The surface this nanobody covers on its target, a copper-binding protein, is a patch of beta strands and neighboring loops, dotted with charged and polar side chains. Both the structures and the effects on binding described here are computed by a prediction model, and none is measured at the bench.

The target, possibly one domain of a larger protein, is: MKLRYSFCVSLLVCLLASQWVAADDITRRATRLEPLELNAADGFSIKRYELEAGVYYRWRIQSDGLEEYKLLAPDFFRESWIDQVVVEGLEVKPMGLHAVEFDRSGQMDVWFVTIRPGTYPFYIEGLERQGFSGEFVVK

The starting nanobody is: QVQLVESGGGLVQVGGSLRLSCVVSGSVFNIESIGWYRQAPGKRREMVADIYSDGDTLYAGSVKGRFTISRDNAKKTSYLQMNNVKPEDTGVYYCRLYAFKDYWGQGTQVTVSS

Predicted structure:
């Protein structure tokens, strides 16, 4: 009676179990937030963003150019990793962010990961009571 | 020079459908997104839908599930399929192309009537 050894050292099973997704393509995708419109008559177009900690976001901010807008979110920027600010295709890689400021009509994209759950105000300096106050809710 | 030409606007009944087109002519490098904004009388222009170069889409909450954006890269054309339209969908619809800066069409009127 011959006992046949069966080695299931199957390279096929390892290959099936080791199918790779192209992780670089996935990890570089950002969740694109609805754009924040700065309008002199109406204030912020969006007063509340609901975010998840650890997610990579793109925040587009668009100015009507009818006021000078200094956008501040000091607690939010301090609790986030700011990957870049993009203006007309030019990428700024800052070590931190204090403000973004619009003296004209235009668009800036802020790319970030927020780490710490919490509620973080964002506002236009000096125009808070004119509809330029909002919040990020990070969970 | 870059030109965006919208078409397909007009009168549509509540609950009906309409398809808008935006044809891009001229040379544009590194198109990031093409999309649609709208402006109702007395209101600010608002984003309706965007489609990005990677195929991702973004919709305003007020149109999600009713409108569908698509594109044909070979024809440099974006489409907005508007289904189950409501009176609040009335306005001028603008095509927007983003490639380092904004390019805007002249707009096409959509009027939703009962």
């Amino acid at each position: 009676m011959k006992l046949r050894y069966s080695f299931c050292v199957s390279l096929l099973v390892c290959l099936l179990a080791s199918q790779w997704v192209a992780a670089d393509d996935i990890t570089r995708r950002a969740t694109r937030l609805e754009p924040l419109e700065l309008n002199a008559a109406d204030g912020f177009s969006i007063k509340r963003y609901e975010l998840e900690a650890g997610v990579y976001y793109r925040w587009r901010i668009q100015s009507d150019g009818l006021e000078e807008y200094k956008l501040l979110a000091p607690d939010f920027f301090r609790e986030s990793w700011i990957d870049q600010v993009v203006v007309e295709g030019l990428e700024v890689k800052p070590m931190g962010l204090h403000a973004v400021e619009f003296d004209r009509s235009g668009q800036m994209d802020v790319w970030f990961v927020t780490i710490r759950p919490g509620t973080y105000p964002f506002y236009i300096e000096g125009l808070e009571r004119q509809g330029f106050s909002g919040e990020f809710v990070v969970k | 020079q870059v030109q965006l030409v919208e078409s397909g606007g007009g009168l549509v009944q509540v609950g009906g459908s309409l398809r808008l087109s935006c044809v891009v002519s001229g040379s544009v490098f590194n198109i990031e997104s093409i999309g649609w904004y709208r402006q109702a009388p007395g209101k600010r222009r608002e984003m309706v839908a965007d489609i990005y170069s990677d195929g991702d889409t973004l919709y305003a909450g007020s149109v999600k599930g009713r409108f569908t954006i698509s594109r044909d890269n070979a024809k440099k054309t974006s489409y907005l399929q508007m289904n189950n339209v409501k009176p609040e969908d009335t306005g001028v619809y603008y095509c927007r192309l983003y490639a380092f800066k904004d390019y805007w069409g002249q707009g096409t009127q959509v009027t939703v009537s009962s």

Residues are numbered sequentially along each chain, without an antibody numbering scheme. At the outset, the binder's CDR1 and CDR2 face the target's R32, R58 and R60, while CDR3 reaches the target's E88, G89 and Q107. Each variant is built on the best design so far, the incumbent, and compared with it.

What happens when an acid in CDR2 grows by one carbon? The replacement is D56E, at a binder aspartate that forms a salt bridge with the target's R32. It is predicted to weaken binding. The variant has no reliable docked pose, so its contacts cannot explain why, and the starting design remains the incumbent.

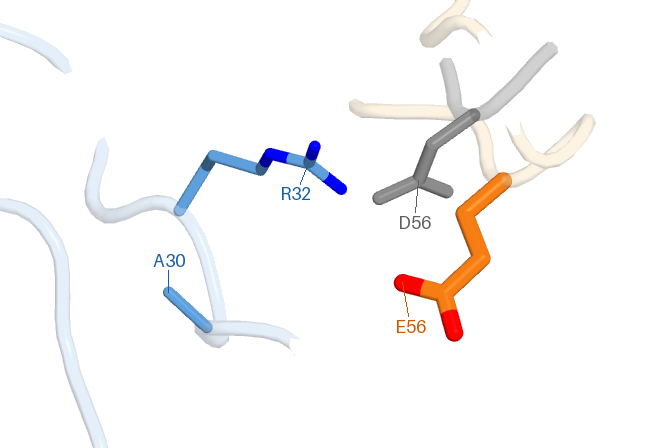
D56E near the target's A30 and R32, with the old side chain in gray, the new one in orange and target residues in blue. Each close-up shows one of several predicted models, with close polar atoms joined by dashes; a bond that most other predictions lack is treated as absent in the text.

How does the binder respond to Y52E and D102F together? In CDR2, Y52 rests against the target's R32 and hydrogen bonds to its R58, while D102 in CDR3 has no lasting contact. Predicted binding is improved, and this variant becomes the incumbent. E52 still lies against R32 and forms salt bridges with the target's R32, R58 and R60, while F102 settles onto the target's Q62 and G106. Nearby contacts rearrange too, with the binder's E32 gaining a hydrogen bond to the target's Q107. An acid among three arginines and a ring on a glycine-containing surface both make chemical sense, but their contributions cannot be separated here.

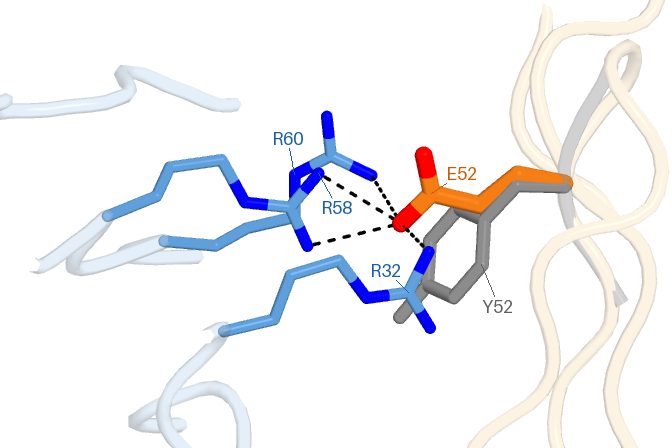
Y52E among the target's R32, R58 and R60, with the old binder superimposed on the new pose.

What does a longer polar side chain do in CDR1? S33Q replaces a binder serine that makes no consistent contact with the target. Predicted binding is sharply reduced, and the model cannot place the variant with confidence. Glutamine may be too bulky here, though there is no dependable pose to confirm that. S33 stays.

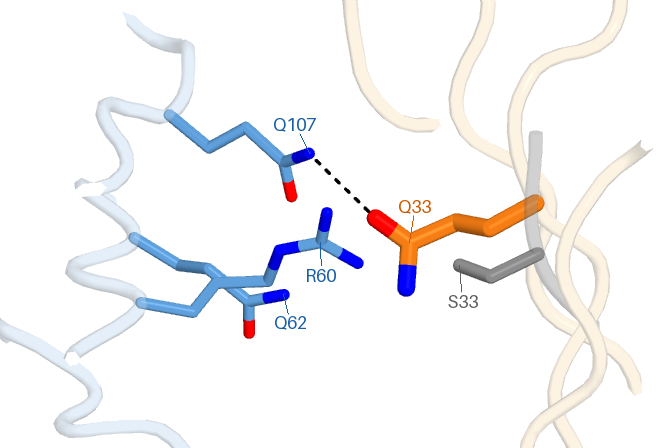
S33Q beside the target's R60, Q62 and Q107.

Does the length of the neighboring acid matter? E32D shortens a CDR1 glutamate that pairs with the target's R60, hydrogen bonds to its Q107 and sits close to its like-charged D109. Predicted binding is essentially unchanged. Aspartate keeps both favorable contacts and is no longer close to D109, suggesting that either acid can do the job. The incumbent keeps E32.

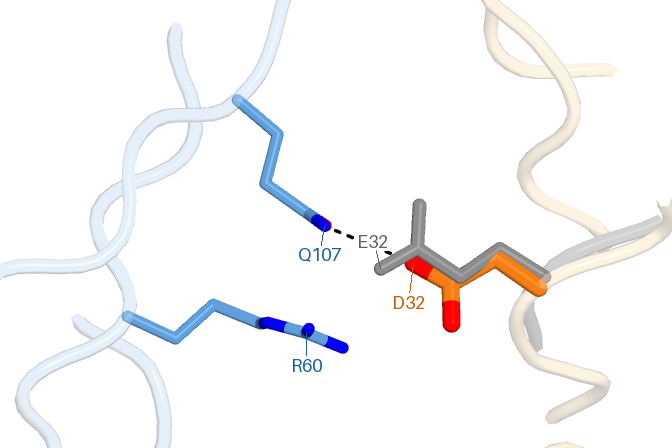
E32D with the target's R60 and Q107.

What about trading a CDR3 arginine for serine? R96S replaces a binder residue that now forms a salt bridge with the target's E37 and a hydrogen bond with its Q62. The replacement is predicted to weaken binding severely, and no trustworthy pose emerges. Serine is probably too short to fill the space the arginine occupies, so the variant is set aside.

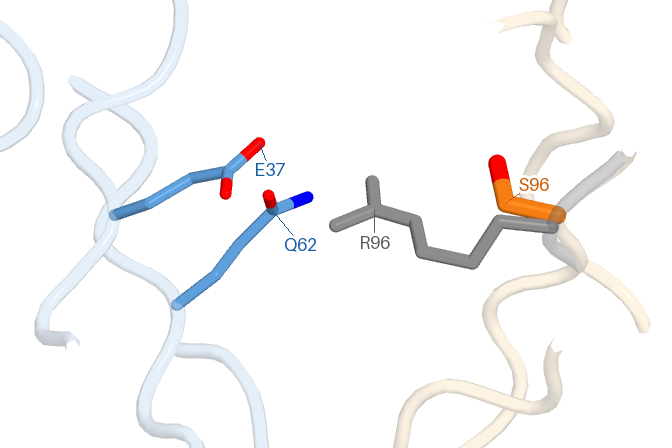
R96S near the target's E37 and Q62, with the variant superimposed on the earlier design's pose.

How does D56E fare now that the binder carries E52 and F102? Here D56 both leans on the target's R32 and forms a salt bridge with it. This time the replacement is predicted to strengthen binding, and it joins the incumbent. E56 stays against R32 but loses the salt bridge, so the contacts do not account for the gain. The opposite results for one replacement suggest that its effect depends on the surrounding residues.

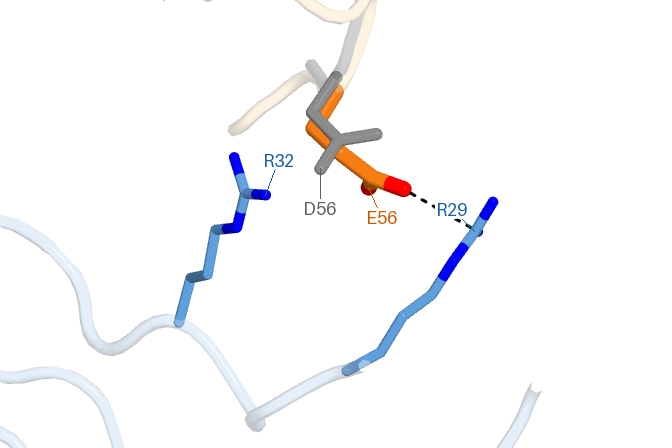
D56E beside the target's R29 and R32.

And how does S33Q behave alongside E56? The binder's S33 still has no regular partner on the target. Predicted binding is reduced, and the serine is retained. Q33 does have a pose this time, lying against the target's R60 and hydrogen bonding to R60 and Q107. Both of those already engage the binder's E32, so glutamine may be crowding an occupied site. Extra hydrogen bonds do not guarantee a better design.

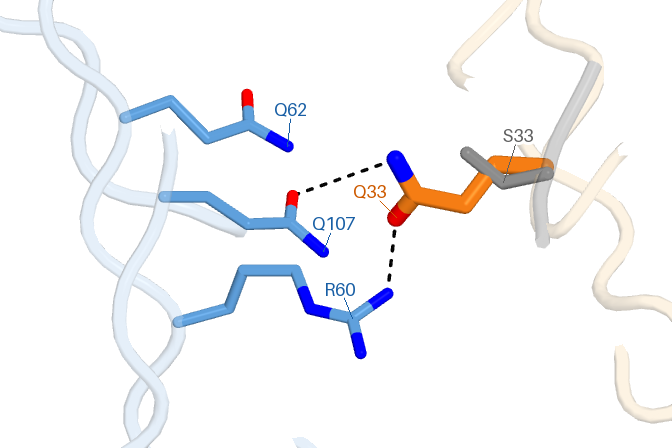
S33Q with the target's R60, Q62 and Q107.

What does a hydroxyl do on the CDR3 ring at position 102? F102Y alters the binder phenylalanine that lies on the target's Q62 and G106. It is predicted to weaken binding, so F102 stays. Tyrosine keeps that packing and adds hydrogen bonds to the target's Q62 and Q107, and the binder's L58 picks up contact with the target's E34. However, the binder's R96 loses its salt bridge to the target's E37. Accommodating the hydroxyl may disturb the local fit by more than its bonds repay.

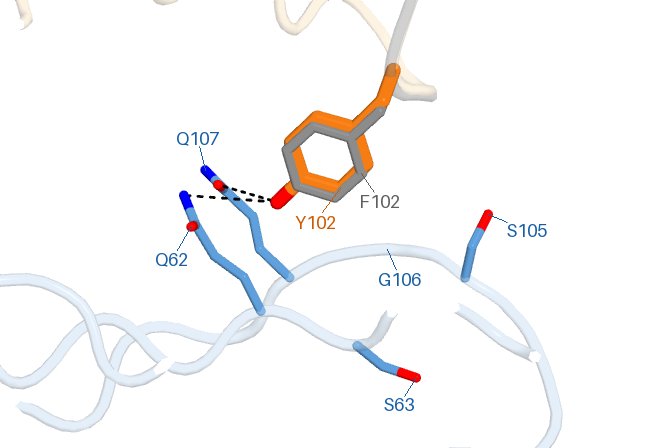
F102Y among the target's Q62, S63, S105, G106 and Q107.

What if the other CDR3 phenylalanine becomes glycine? F100G removes a binder ring that rests against the target's E88. Predicted binding is improved, and G100 enters the incumbent. The glycine only grazes E88, so no new contact at this position explains the result. A greasy ring may be a poor neighbor for a carboxylate, or glycine may let the loop turn more comfortably.

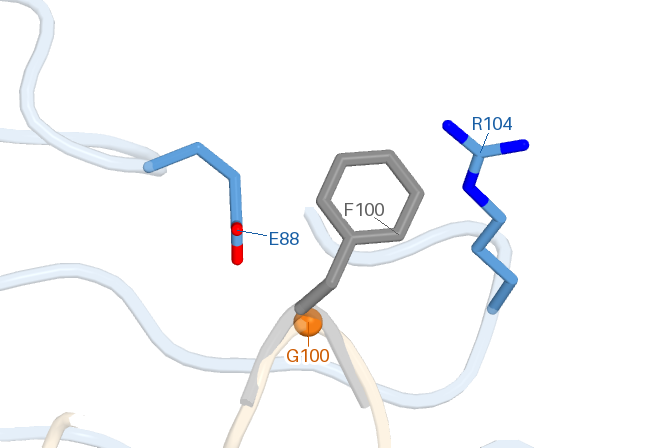
F100G near the target's E88 and R104.

Does G100 change the effect of F102Y? The binder's F102 still covers the target's Q62 and G106. Predicted binding is reduced again, now by a wide margin, and the variant is dropped. Y102 retains only the packing on Q62, with no hydrogen bonds to offset the loss of G106. Both results suggest that this spot suits a plain ring better than one with a polar tip.

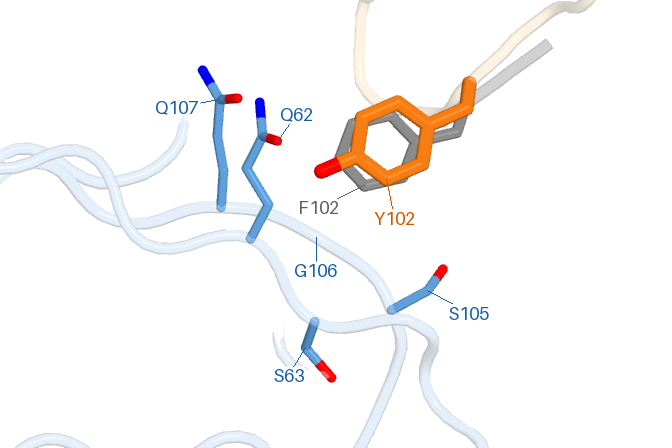
F102Y with the target's Q62, S63, S105, G106 and Q107.

How do small polar residues compare with the two aromatics in CDR3? This variant combines Y98N and F102S. The binder's Y98 hydrogen bonds to the target's E88 and lies across E88, G106 and Q107, while F102 covers the target's Q62 and G106. The pair is predicted to weaken binding greatly and is not kept. The pose moves, N98 holds only a hydrogen bond to Q107, and S102 makes no stable contact. Lost packing is the likely cause, although neither replacement can be blamed alone.

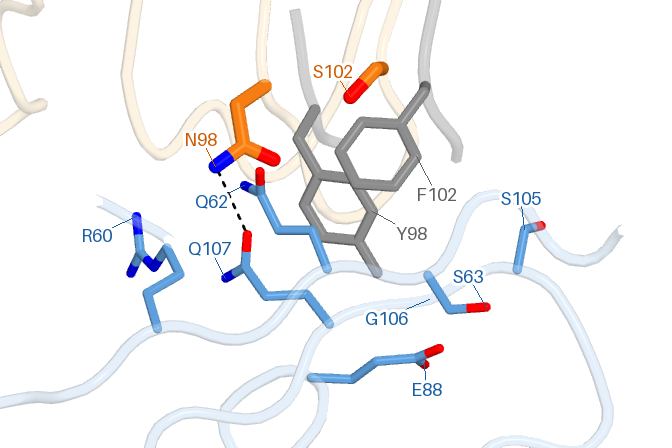
Y98N and F102S facing the target's R60, Q62, E88, G106 and Q107.

What follows from pairing D54Q with R96P? In CDR2, D54 forms a salt bridge with the target's R32, and in CDR3, R96 bonds to the target's E37 and Q62. Predicted binding is strongly reduced, leaving the incumbent in place. Q54 hydrogen bonds to the target's R29 instead, and P96 has no steady partner. Other contacts reshuffle: the binder's E56 gains a salt bridge to R32, while its E32 loses the bond to the target's Q107. The missing acid, a proline that distorts the base of CDR3, or both could be responsible.

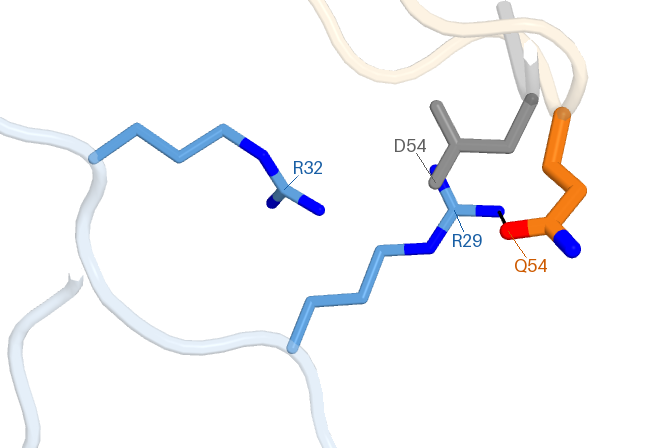
D54Q beside the target's R29 and R32.

What does methionine do at position 96? R96M swaps the binder arginine, with its salt bridge to the target's E37 and hydrogen bond to Q62, for a long, neutral side chain. It is predicted to strengthen binding and is carried forward. M96 merely brushes Q62, while the binder's framework residue M47 gains packing on the target's P35. The salt bridge is evidently dispensable. Taken with the serine and proline variants, this suggests that a long, flexible side chain matters more here than charge.

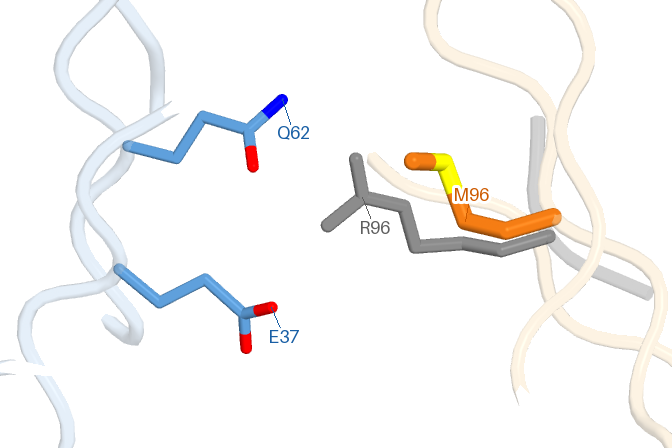
R96M near the target's E37 and Q62.

How does CDR2 take E52R combined with L58I? The binder's E52 pairs with the target's R32, R58 and R60, and both E52 and L58 lie against R32. Predicted binding is drastically reduced, with no credible pose, and the variant is discarded. Repulsion between the new arginine and the target's three is the natural suspect, but the isoleucine is not tested separately.

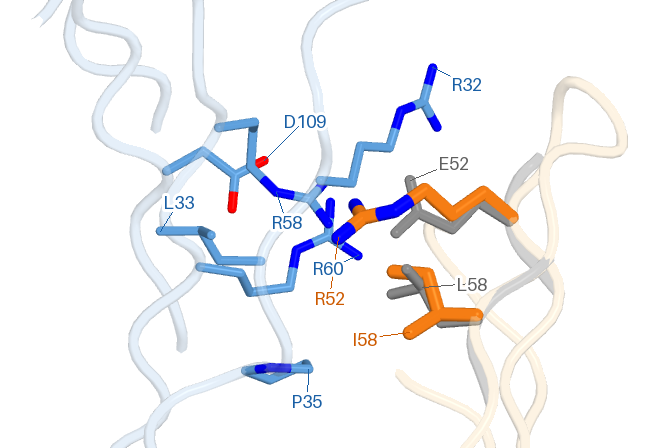
E52R and L58I near the target's R32, P35, R58 and R60, with the variant superimposed on the earlier design's pose.

What about a polar residue at position 58? L58Q replaces the binder leucine that presses against the target's R32. This is predicted to weaken binding, so L58 stays. Q58 only skims the target's R32, L33, E34, P35 and R58, and the binder's M47 loses its packing on P35. Leucine probably fits against the arginine's hydrocarbon stem in a way that glutamine does not.

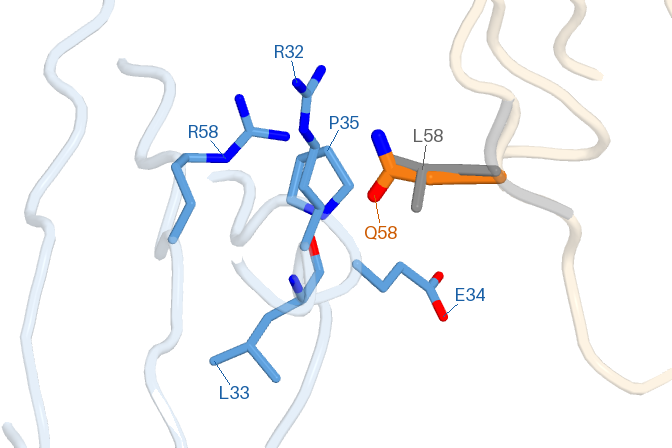
L58Q among the target's R32, L33, E34, P35 and R58.

How do L58V and F102Y act together? The binder's L58 leans on the target's R32, and its F102 on the target's Q62 and G106. Predicted binding is much reduced, no pose can be assigned reliably, and the incumbent stands. Valine may fall short of R32, but F102Y is already unfavorable alone in earlier backgrounds, so the valine's share is unknown.

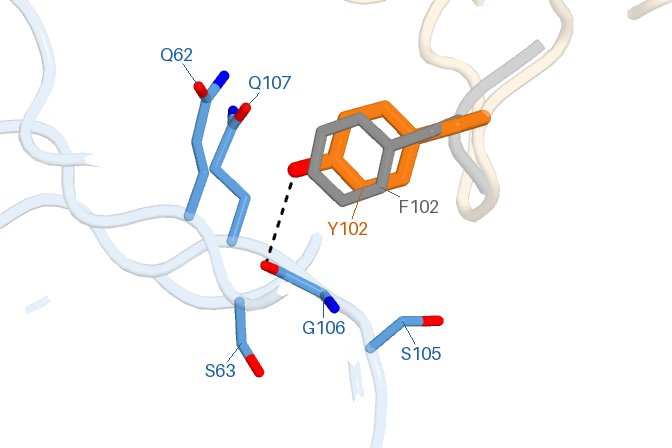
F102Y near the target's Q62, S63, S105, G106 and Q107.

What happens to CDR3 with Y98E and G100H? The binder's Y98 spreads over the target's E88, G106 and Q107, hydrogen bonding to E88 and to the backbone of Q107, while G100 has only a glancing contact with E88. The combination is predicted to weaken binding substantially, yields no convincing pose and is not adopted. Glutamate would remove the ring and put negative charge near E88, and histidine would restore bulk at position 100. Either could contribute.

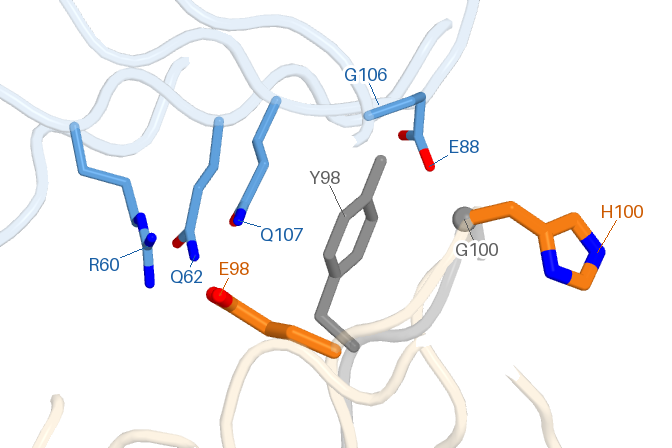
Y98E and G100H near the target's R60, Q62, E88, G106 and Q107, with the variant superimposed on the earlier design's pose.

The best design overall carries Y52E, D56E, R96M, F100G and D102F. Its predicted binding is greatly improved over the start, and its interface is modelled with confidence.

Its sequence is: QVQLVESGGGLVQVGGSLRLSCVVSGSVFNIESIGWYRQAPGKRREMVADIESDGETLYAGSVKGRFTISRDNAKKTSYLQMNNVKPEDTGVYYCMLYAGKFYWGQGTQVTVSS

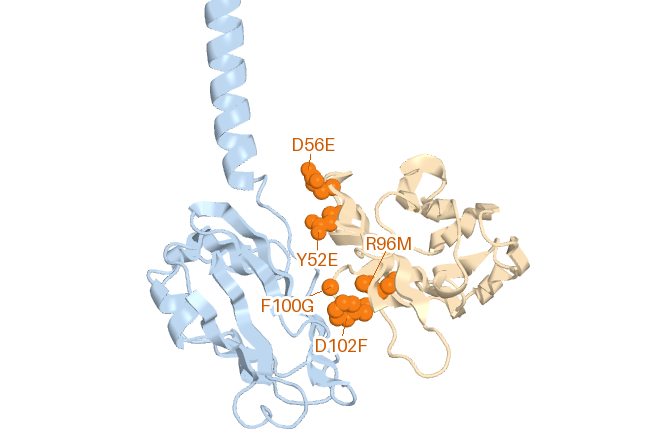
The final complex, with the target in pale blue, the binder in pale orange and the side chains that differ from the start as orange spheres.

The predictions favor a binder that meets the target's R32, R58 and R60 with acids. Binder E52 reaches all three, D54 pairs with R32, and either glutamate or aspartate at binder position 32 serves R60. The binder's L58 and E56 rest against R32, though glutamate at 56 is favored only once E52 and F102 are present. The framework extends the interface, with binder R44 pairing with the target's D42, and binder M47 lying on the target's E34 and P35.

Across the target's Q62, E88, G106 and Q107, the predictions favor aromatic packing from the binder's Y98 and F102, accompanied by a long, neutral methionine at 96 and glycine at 100. They disfavor glutamine at binder position 33 or 58, serine at 96 and tyrosine at 102, even where a replacement adds hydrogen bonds. On the less direct evidence of paired replacements, they also argue against positive charge at 52, proline at 96 and giving up the CDR3 rings at 98 and 102.